Scientist: What surface of the target does this nanobody cover?

Colleague: A patch of ribosomal large subunit pseudouridine synthase B where helices, loops and a strand present hydrophobic side chains, exposed backbone and two neighbouring arginines. Every structure and binding outcome here is computed, not measured.

Scientist: The target sequence is: MQALKYTSREVNRNFRIKVSGLGIHELKGFTGFVGLVGSELANNLLDRAFRSRADKVECKLRRGLKITFYYK

The starting nanobody is: QVQLQESGGGLVQPGGSLRLSCAASGSTISSYVMGWYRQAPGKQREQVATILMNGDTNYADSVKGRFTISRDNAKNTVYLQMNSLKPEDTAVYYCNAYRYLSDGLEYESWGQGTQVTVSS

The two are predicted to dock like this:
Amino acid sequence: MQALKYTSREVNRNFRIKVSGLGIHELKGFTGFVGLVGSELANNLLDRAFRSRADKVECKLRRGLKITFYYK
Amino acid sequence: QVQLQESGGGLVQPGGSLRLSCAASGSTISSYVMGWYRQAPGKQREQVATILMNGDTNYADSVKGRFTISRDNAKNTVYLQMNSLKPEDTAVYYCNAYRYLSDGLEYESWGQGTQVTVSS
Repeated sequence: MQALKYTSREVNRNFRIKVSGLGIHELKGFTGFVGLVGSELANNLLDRAFRSRADKVECKLRRGLKITFYYK
Repeated sequence: QVQLQESGGGLVQPGGSLRLSCAASGSTISSYVMGWYRQAPGKQREQVATILMNGDTNYADSVKGRFTISRDNAKNTVYLQMNSLKPEDTAVYYCNAYRYLSDGLEYESWGQGTQVTVSS
């Protein structure tokens, strides 16, 4: 399993994150998000968000989950 | 990759308790989001409880305060402690394991189910 590349402080400094499709889940911050999708996928999504030139990055995942990174 | 076997179901009176077990083999459960789902006759399968890879737990409103999901990574087993059982909890209970792959696809596995019947 790949180690997480980003701290929650780094992520929150750069992005507001909106998650939909959670069903019964109530995520407890960034660590809850990583607990849901795993560190490997989390790293790939964040790499994409940090490299984007857009104001937002929208990622659709299986099981109806959608994650939107809004650049601060 | 992961095989799941539920146990612990049965017949119980209202107000009673049961503990379901889900033994996993083929992979360690620490890499999965583990969950319990249930399906009553004529109804859609619904999420009951989940435990995330970081250990956070989540519950359907209908079971909050009565049910507790837990896991024992050393035994590769997930549990559902069900207290204060009601007739509306009657269902087949299924264990589920899933994980997202690094590309956003998923792997998912289901157990066979165990019947829980709450009847006076």

Numbering is sequential along each chain, with no antibody scheme. Does the binder mutant D56I with R99Q represent an improvement in binding?

Colleague: No, a predicted regression. In CDR2, D56 only grazes target K28 and G32, whereas isoleucine rests on target T31. Position 99 in CDR3 has no stable contact either way. Binder M53 trades packing on target G35 for V37, and binder N58 leaves target I24, so CDR2 may sit less well. The starting design remains the current lead.

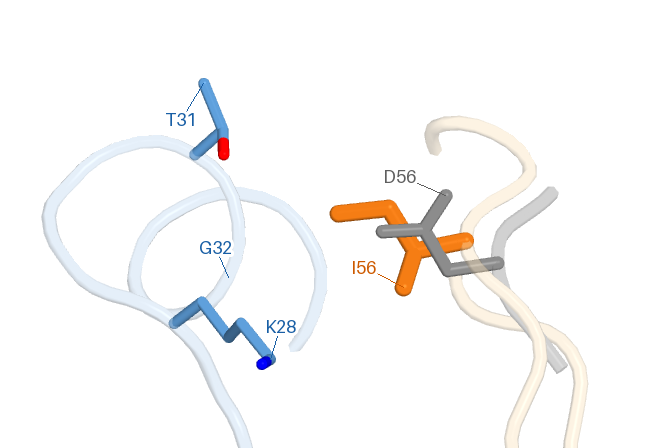
D56I is shown near target K28, T31 and G32, with the old side chain gray, the new one orange and target residues blue. The close-ups each come from a single predicted structure, whose polar contacts are dashed; a bond that most other predictions lack is treated as absent in the text.

Scientist: With Y100M, does the binder become less sticky toward the target?

Colleague: Yes, far less sticky in the prediction. Y100 in CDR3 nestles against target V37, L41, L61, R62 and L65 and hydrogen-bonds to the R62 backbone. The mutant cannot be placed reliably. Flexible methionine probably replaces neither the broad ring nor its polar tip.

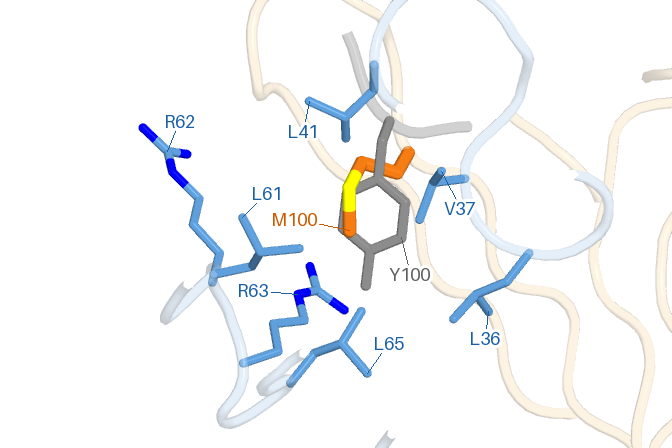
Y100M is shown with target V37, L41, L61, R62 and L65.

Scientist: Any binding benefit from L52W with L101T?

Colleague: None. The pair is a large predicted liability. L52 in CDR2 lies against target G35 and L36, while L101 in CDR3 just brushes target L41. No dependable binding arrangement emerges. Tryptophan may be too bulky against that helix, but the two effects cannot be separated.

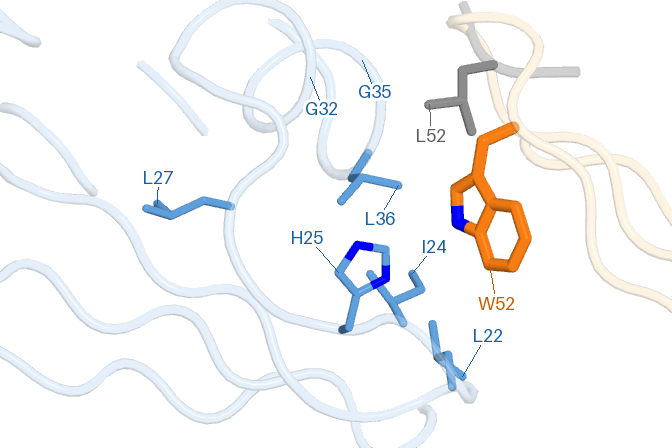
L52W is shown with target I24, G35 and L36.

Scientist: Does R99F improve binding?

Colleague: No, the computed result is a regression. Neither side chain holds a contact with the target, so the contacts do not explain it.

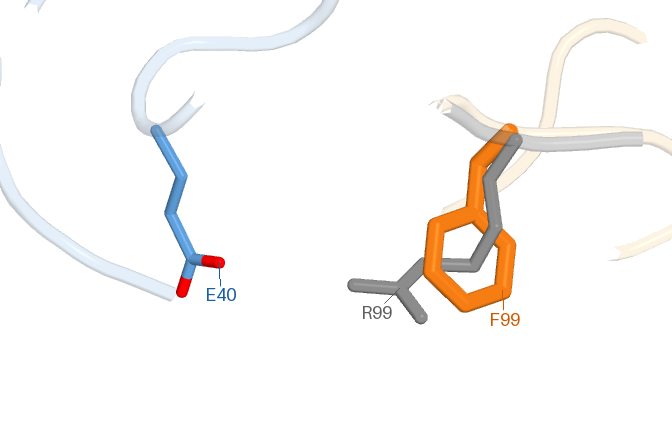
R99F is shown with target E40.

Scientist: Do L52Q and M53Y together make the binder less sticky?

Colleague: Yes, it is predicted to be much less sticky, with no trustworthy placement. Glutamine puts a polar amide where leucine meets target L36. Tyrosine replaces a methionine that touches target G35 and G38 and forms a backbone-to-backbone hydrogen bond with G35. Either mutation could spoil that close fit.

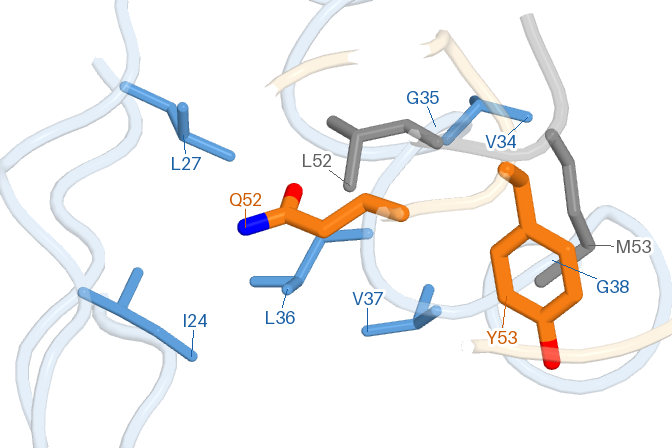
M53Y and L52Q are shown with target G35, L36 and G38.

Scientist: Any benefit from L52Y with S102N?

Colleague: None. As modelled, it is a severe liability, and the binding geometry is uncertain. The leucine on target G35 and L36 gives way to a ring. S102 in CDR3, which touches target E40 and hydrogen-bonds through its backbone to target N44, also grows. Crowding at either site is plausible.

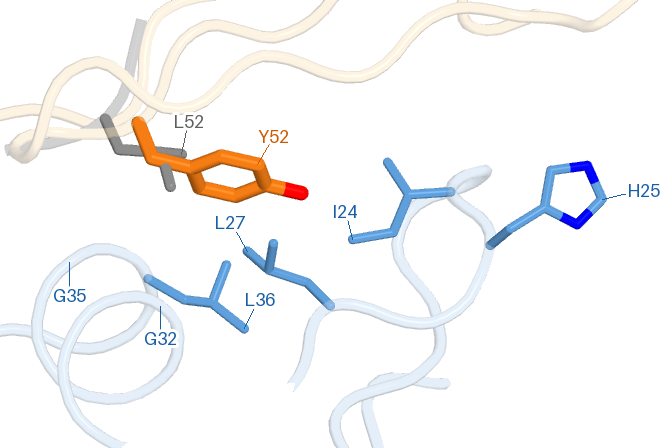
L52Y is shown with target I24, G35 and L36.

Scientist: Does N58S represent an improvement?

Colleague: Yes, a predicted improvement, and it becomes the current lead. Like asparagine, this CDR2 serine touches target I24 and H25 and hydrogen-bonds to the target E26 backbone. Elsewhere, binder framework K64 gains a salt bridge with E26, and binder Y98 a hydrogen bond to H25. The shorter side chain may let this target loop settle closer.

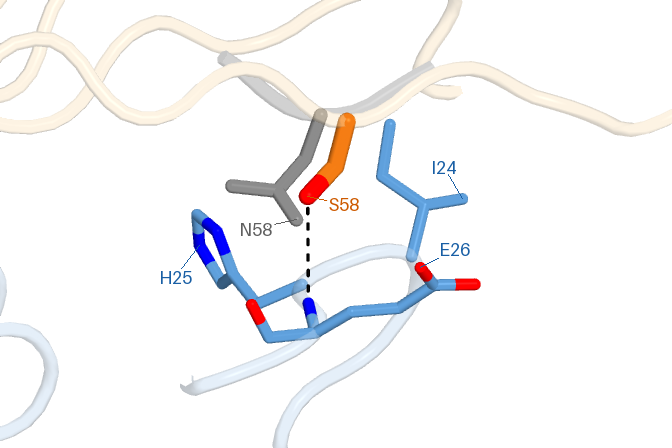
N58S is shown with target I24, H25 and E26.

Scientist: With N54L and L105F added, does the binder become less sticky?

Colleague: Yes, less sticky by prediction. N54 in CDR2 touches target G35 and hydrogen-bonds to the target T31 backbone. Leucine touches target T31, V34 and G35 but cannot make that bond. Position 105 in CDR3 meets target R62 either way. The added packing, including binder L52 on target G32, apparently does not compensate, though either mutation could be responsible.

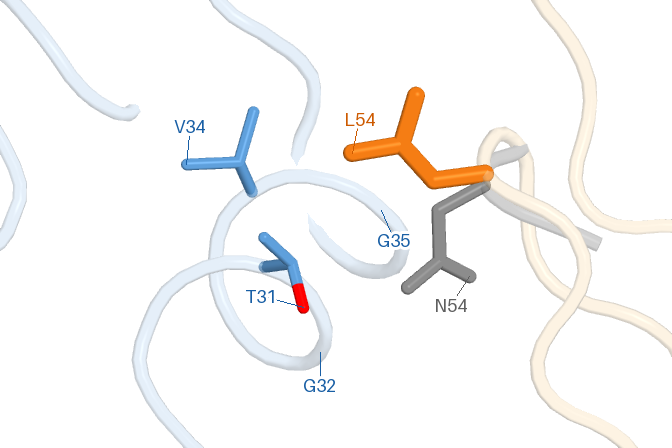
N54L is shown with target T31, V34 and G35.

Scientist: Any binding benefit from N54D?

Colleague: None. It is a major computed liability. Aspartate touches target T31 and G35, but the T31 hydrogen bond disappears, as do the bonds from binder S58 and K64 to target E26 and from binder Y98 to target H25. Aspartate lacks asparagine's donor group, and its charge may be unwelcome beside backbone carbonyls.

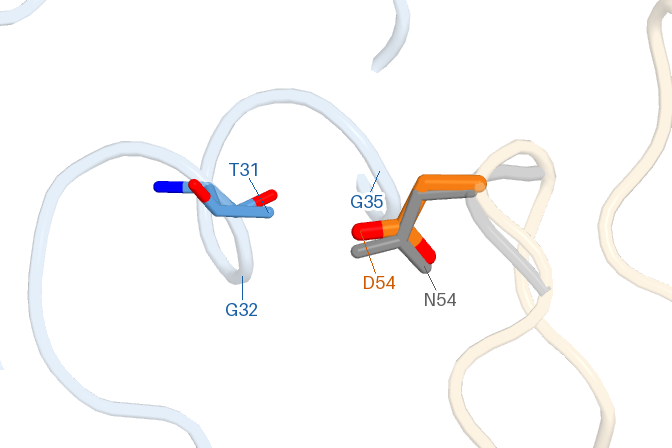
N54D is shown with target T31, G32 and G35.

Scientist: Is M53L with E106V an improvement?

Colleague: Yes, predicted binding improves, and both join S58 in the current lead. L53 keeps the backbone hydrogen bond and packing with target G35, while letting go of G38. V106 in CDR3 lies against target R62 and R63, as glutamate does. Valine may suit the arginines' hydrocarbon stems, and leucine has less flexibility to lose than methionine, but no new contact explains the gain or singles out one mutation.

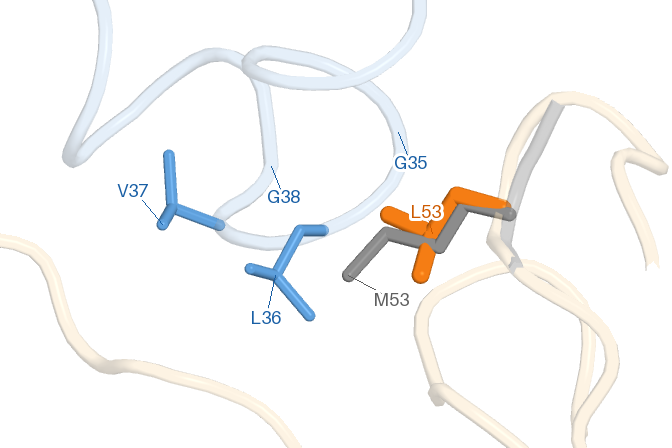
M53L is shown with target G35, L36, V37 and G38.

Scientist: Does L52K with Y100F leave the binder less sticky?

Colleague: Yes, it is expected to be far less sticky, and its position on the target is unresolved. Lysine brings charge to the hydrophobic contact with target L36, and phenylalanine lacks the hydroxyl that probably bonds to the target R62 backbone. Either could be costly.

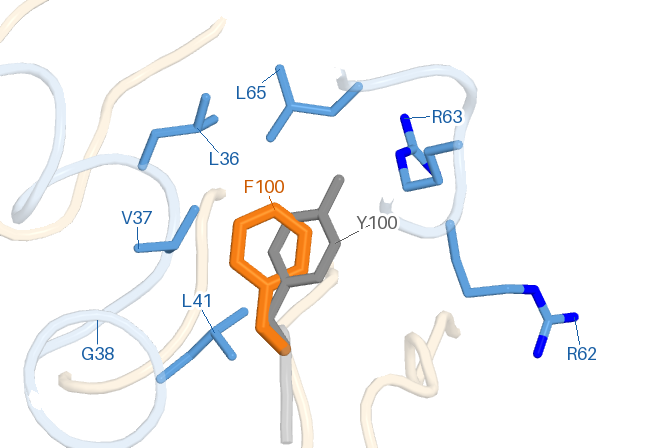
Y100F, laid onto the earlier design's pose, is shown with target V37, L41, R62 and L65.

Scientist: Any benefit from S58V with Y98L?

Colleague: Yes, a predicted benefit, and both enter the current lead. Position 58 exchanges its contact with target H25 and its bond to the E26 backbone for packing on target I24. Position 98 in CDR3 gives up its H25 hydrogen bond and its contact with target R63 to rest on target L22.

The surroundings adjust too. Binder framework Y37 moves its hydrogen bond from target R63 to the L22 backbone, and binder Q47 and E108 gain packing on target G23 and R63, respectively. Binder T50 leaves H25, and binder N54 loses its bond to target T31. Hydrophobic contact with this loop seems to outweigh the polar losses, though the credit belongs to the pair.

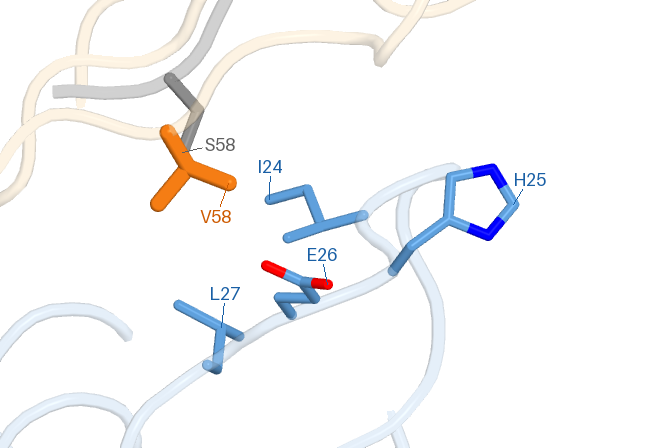
S58V is shown with target I24, H25, E26 and L27.

Scientist: Does L52Y with Y100M improve on that design?

Colleague: No, a large predicted regression, with no reliable docking arrangement. It removes both the leucine on target G35 and L36 and the ring spanning target V37, L41 and L65. Y100M alone is very damaging in the starting design, so this says little about L52Y itself.

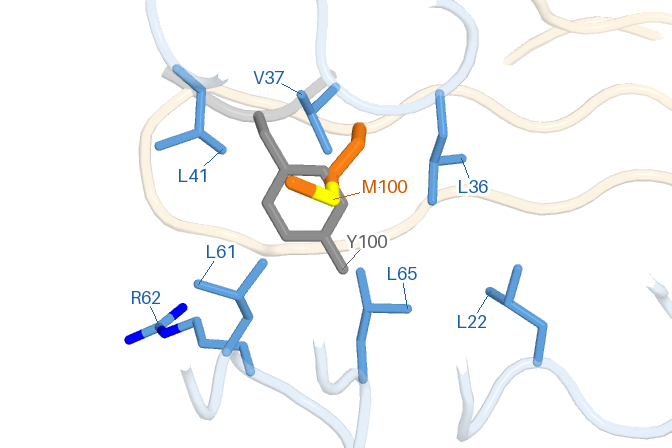
Y100M is shown with target L22, V37, L41, R62 and L65.

Scientist: With Y100L, does the binder become less sticky?

Colleague: Yes, much less sticky as modelled. Leucine reaches target L36, V37, L41 and L65, but loses L61, R62 and the backbone hydrogen bond. Binder T50 and E108 also lose packing on target I24 and R63, respectively. Hydrophobicity alone seems insufficient without tyrosine's reach and hydrogen bonding.

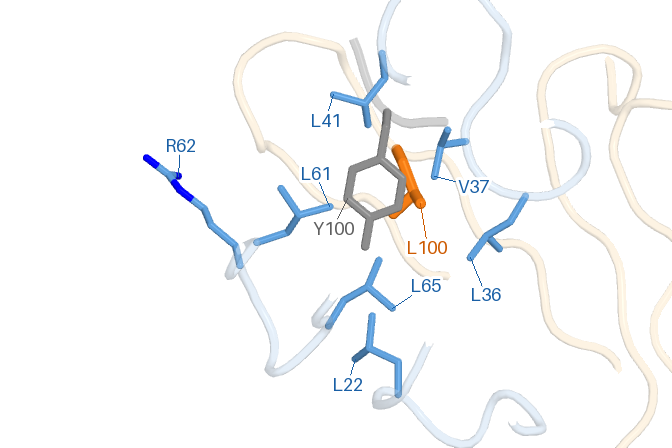
Y100L is shown with target L36, V37, L41, L61, R62 and L65.

Scientist: Any binding benefit from L52F with V58F?

Colleague: None. They are a heavy predicted liability. F52 keeps target L36 but swaps G35 for I24, while F58 shifts from target I24 to G23. Binder Q47 leaves G23 and I24 for target L22, bonding to its backbone as binder Y37 lets go. Two rings may crowd the loop and displace its framework partners.

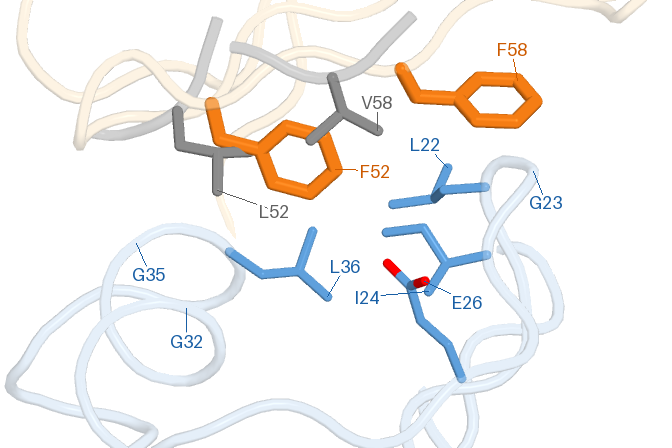
L52F and V58F are shown with target L22, G23, I24, G35 and L36.

Scientist: Does L101W represent an improvement?

Colleague: No, predicted binding is about the same, and the current lead stays. Tryptophan, like leucine, only skims target L41, so its bulk probably goes unused. Binder L105 gains a contact with target R62 to no evident advantage.

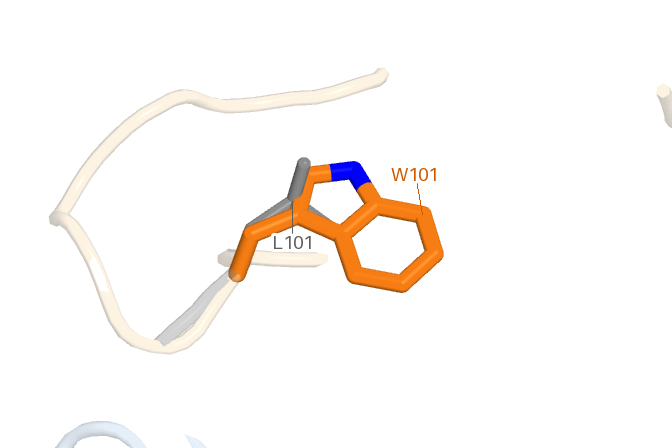
L101W is shown with no target residue close enough to draw.

Scientist: Which design is best overall?

Colleague: The one carrying M53L, N58V, Y98L and E106V relative to the start. Its predicted binding is far better, and its interface is modelled with confidence.

Its sequence is: QVQLQESGGGLVQPGGSLRLSCAASGSTISSYVMGWYRQAPGKQREQVATILLNGDTVYADSVKGRFTISRDNAKNTVYLQMNSLKPEDTAVYYCNALRYLSDGLVYESWGQGTQVTVSS

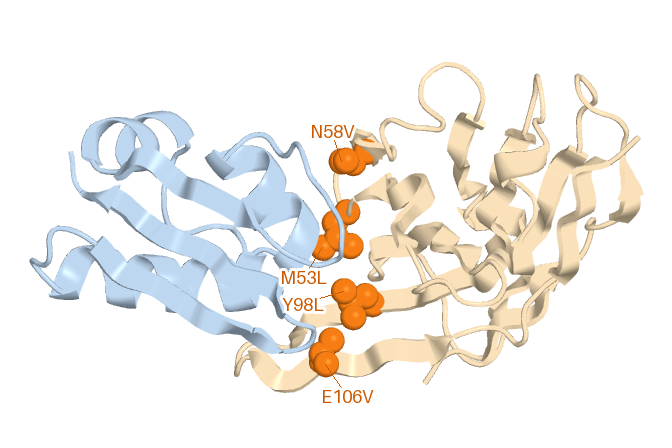
The whole final complex shows the target in pale blue, the binder in pale orange and the side chains that differ from the start as orange spheres.

Scientist: So what does this target want from a binder?

Colleague: The predictions favor tyrosine at binder position 100, covering target V37, L41, L61 and L65 while bonding to the R62 backbone. Along the target helix, they favor leucine at binder 52 and 53, with a backbone bond to target G35 and binder V33 on target L36. On the loop, they favor aliphatic binder V58 and L98 against target I24 and L22, supported by binder Y37, Q47 and T50. Around these, binder V106 meets target R62, binder S102 bonds to target N44, and binder K64 and E108 form salt bridges with target E26 and R63.

They argue against replacing binder Y100, and against aspartate at 54 or phenylalanine at 99. Aromatic, polar or charged residues at binder 52 also look risky, although each comes with a second mutation. Overall, they favor compact hydrophobic side chains around one anchoring tyrosine over added bulk.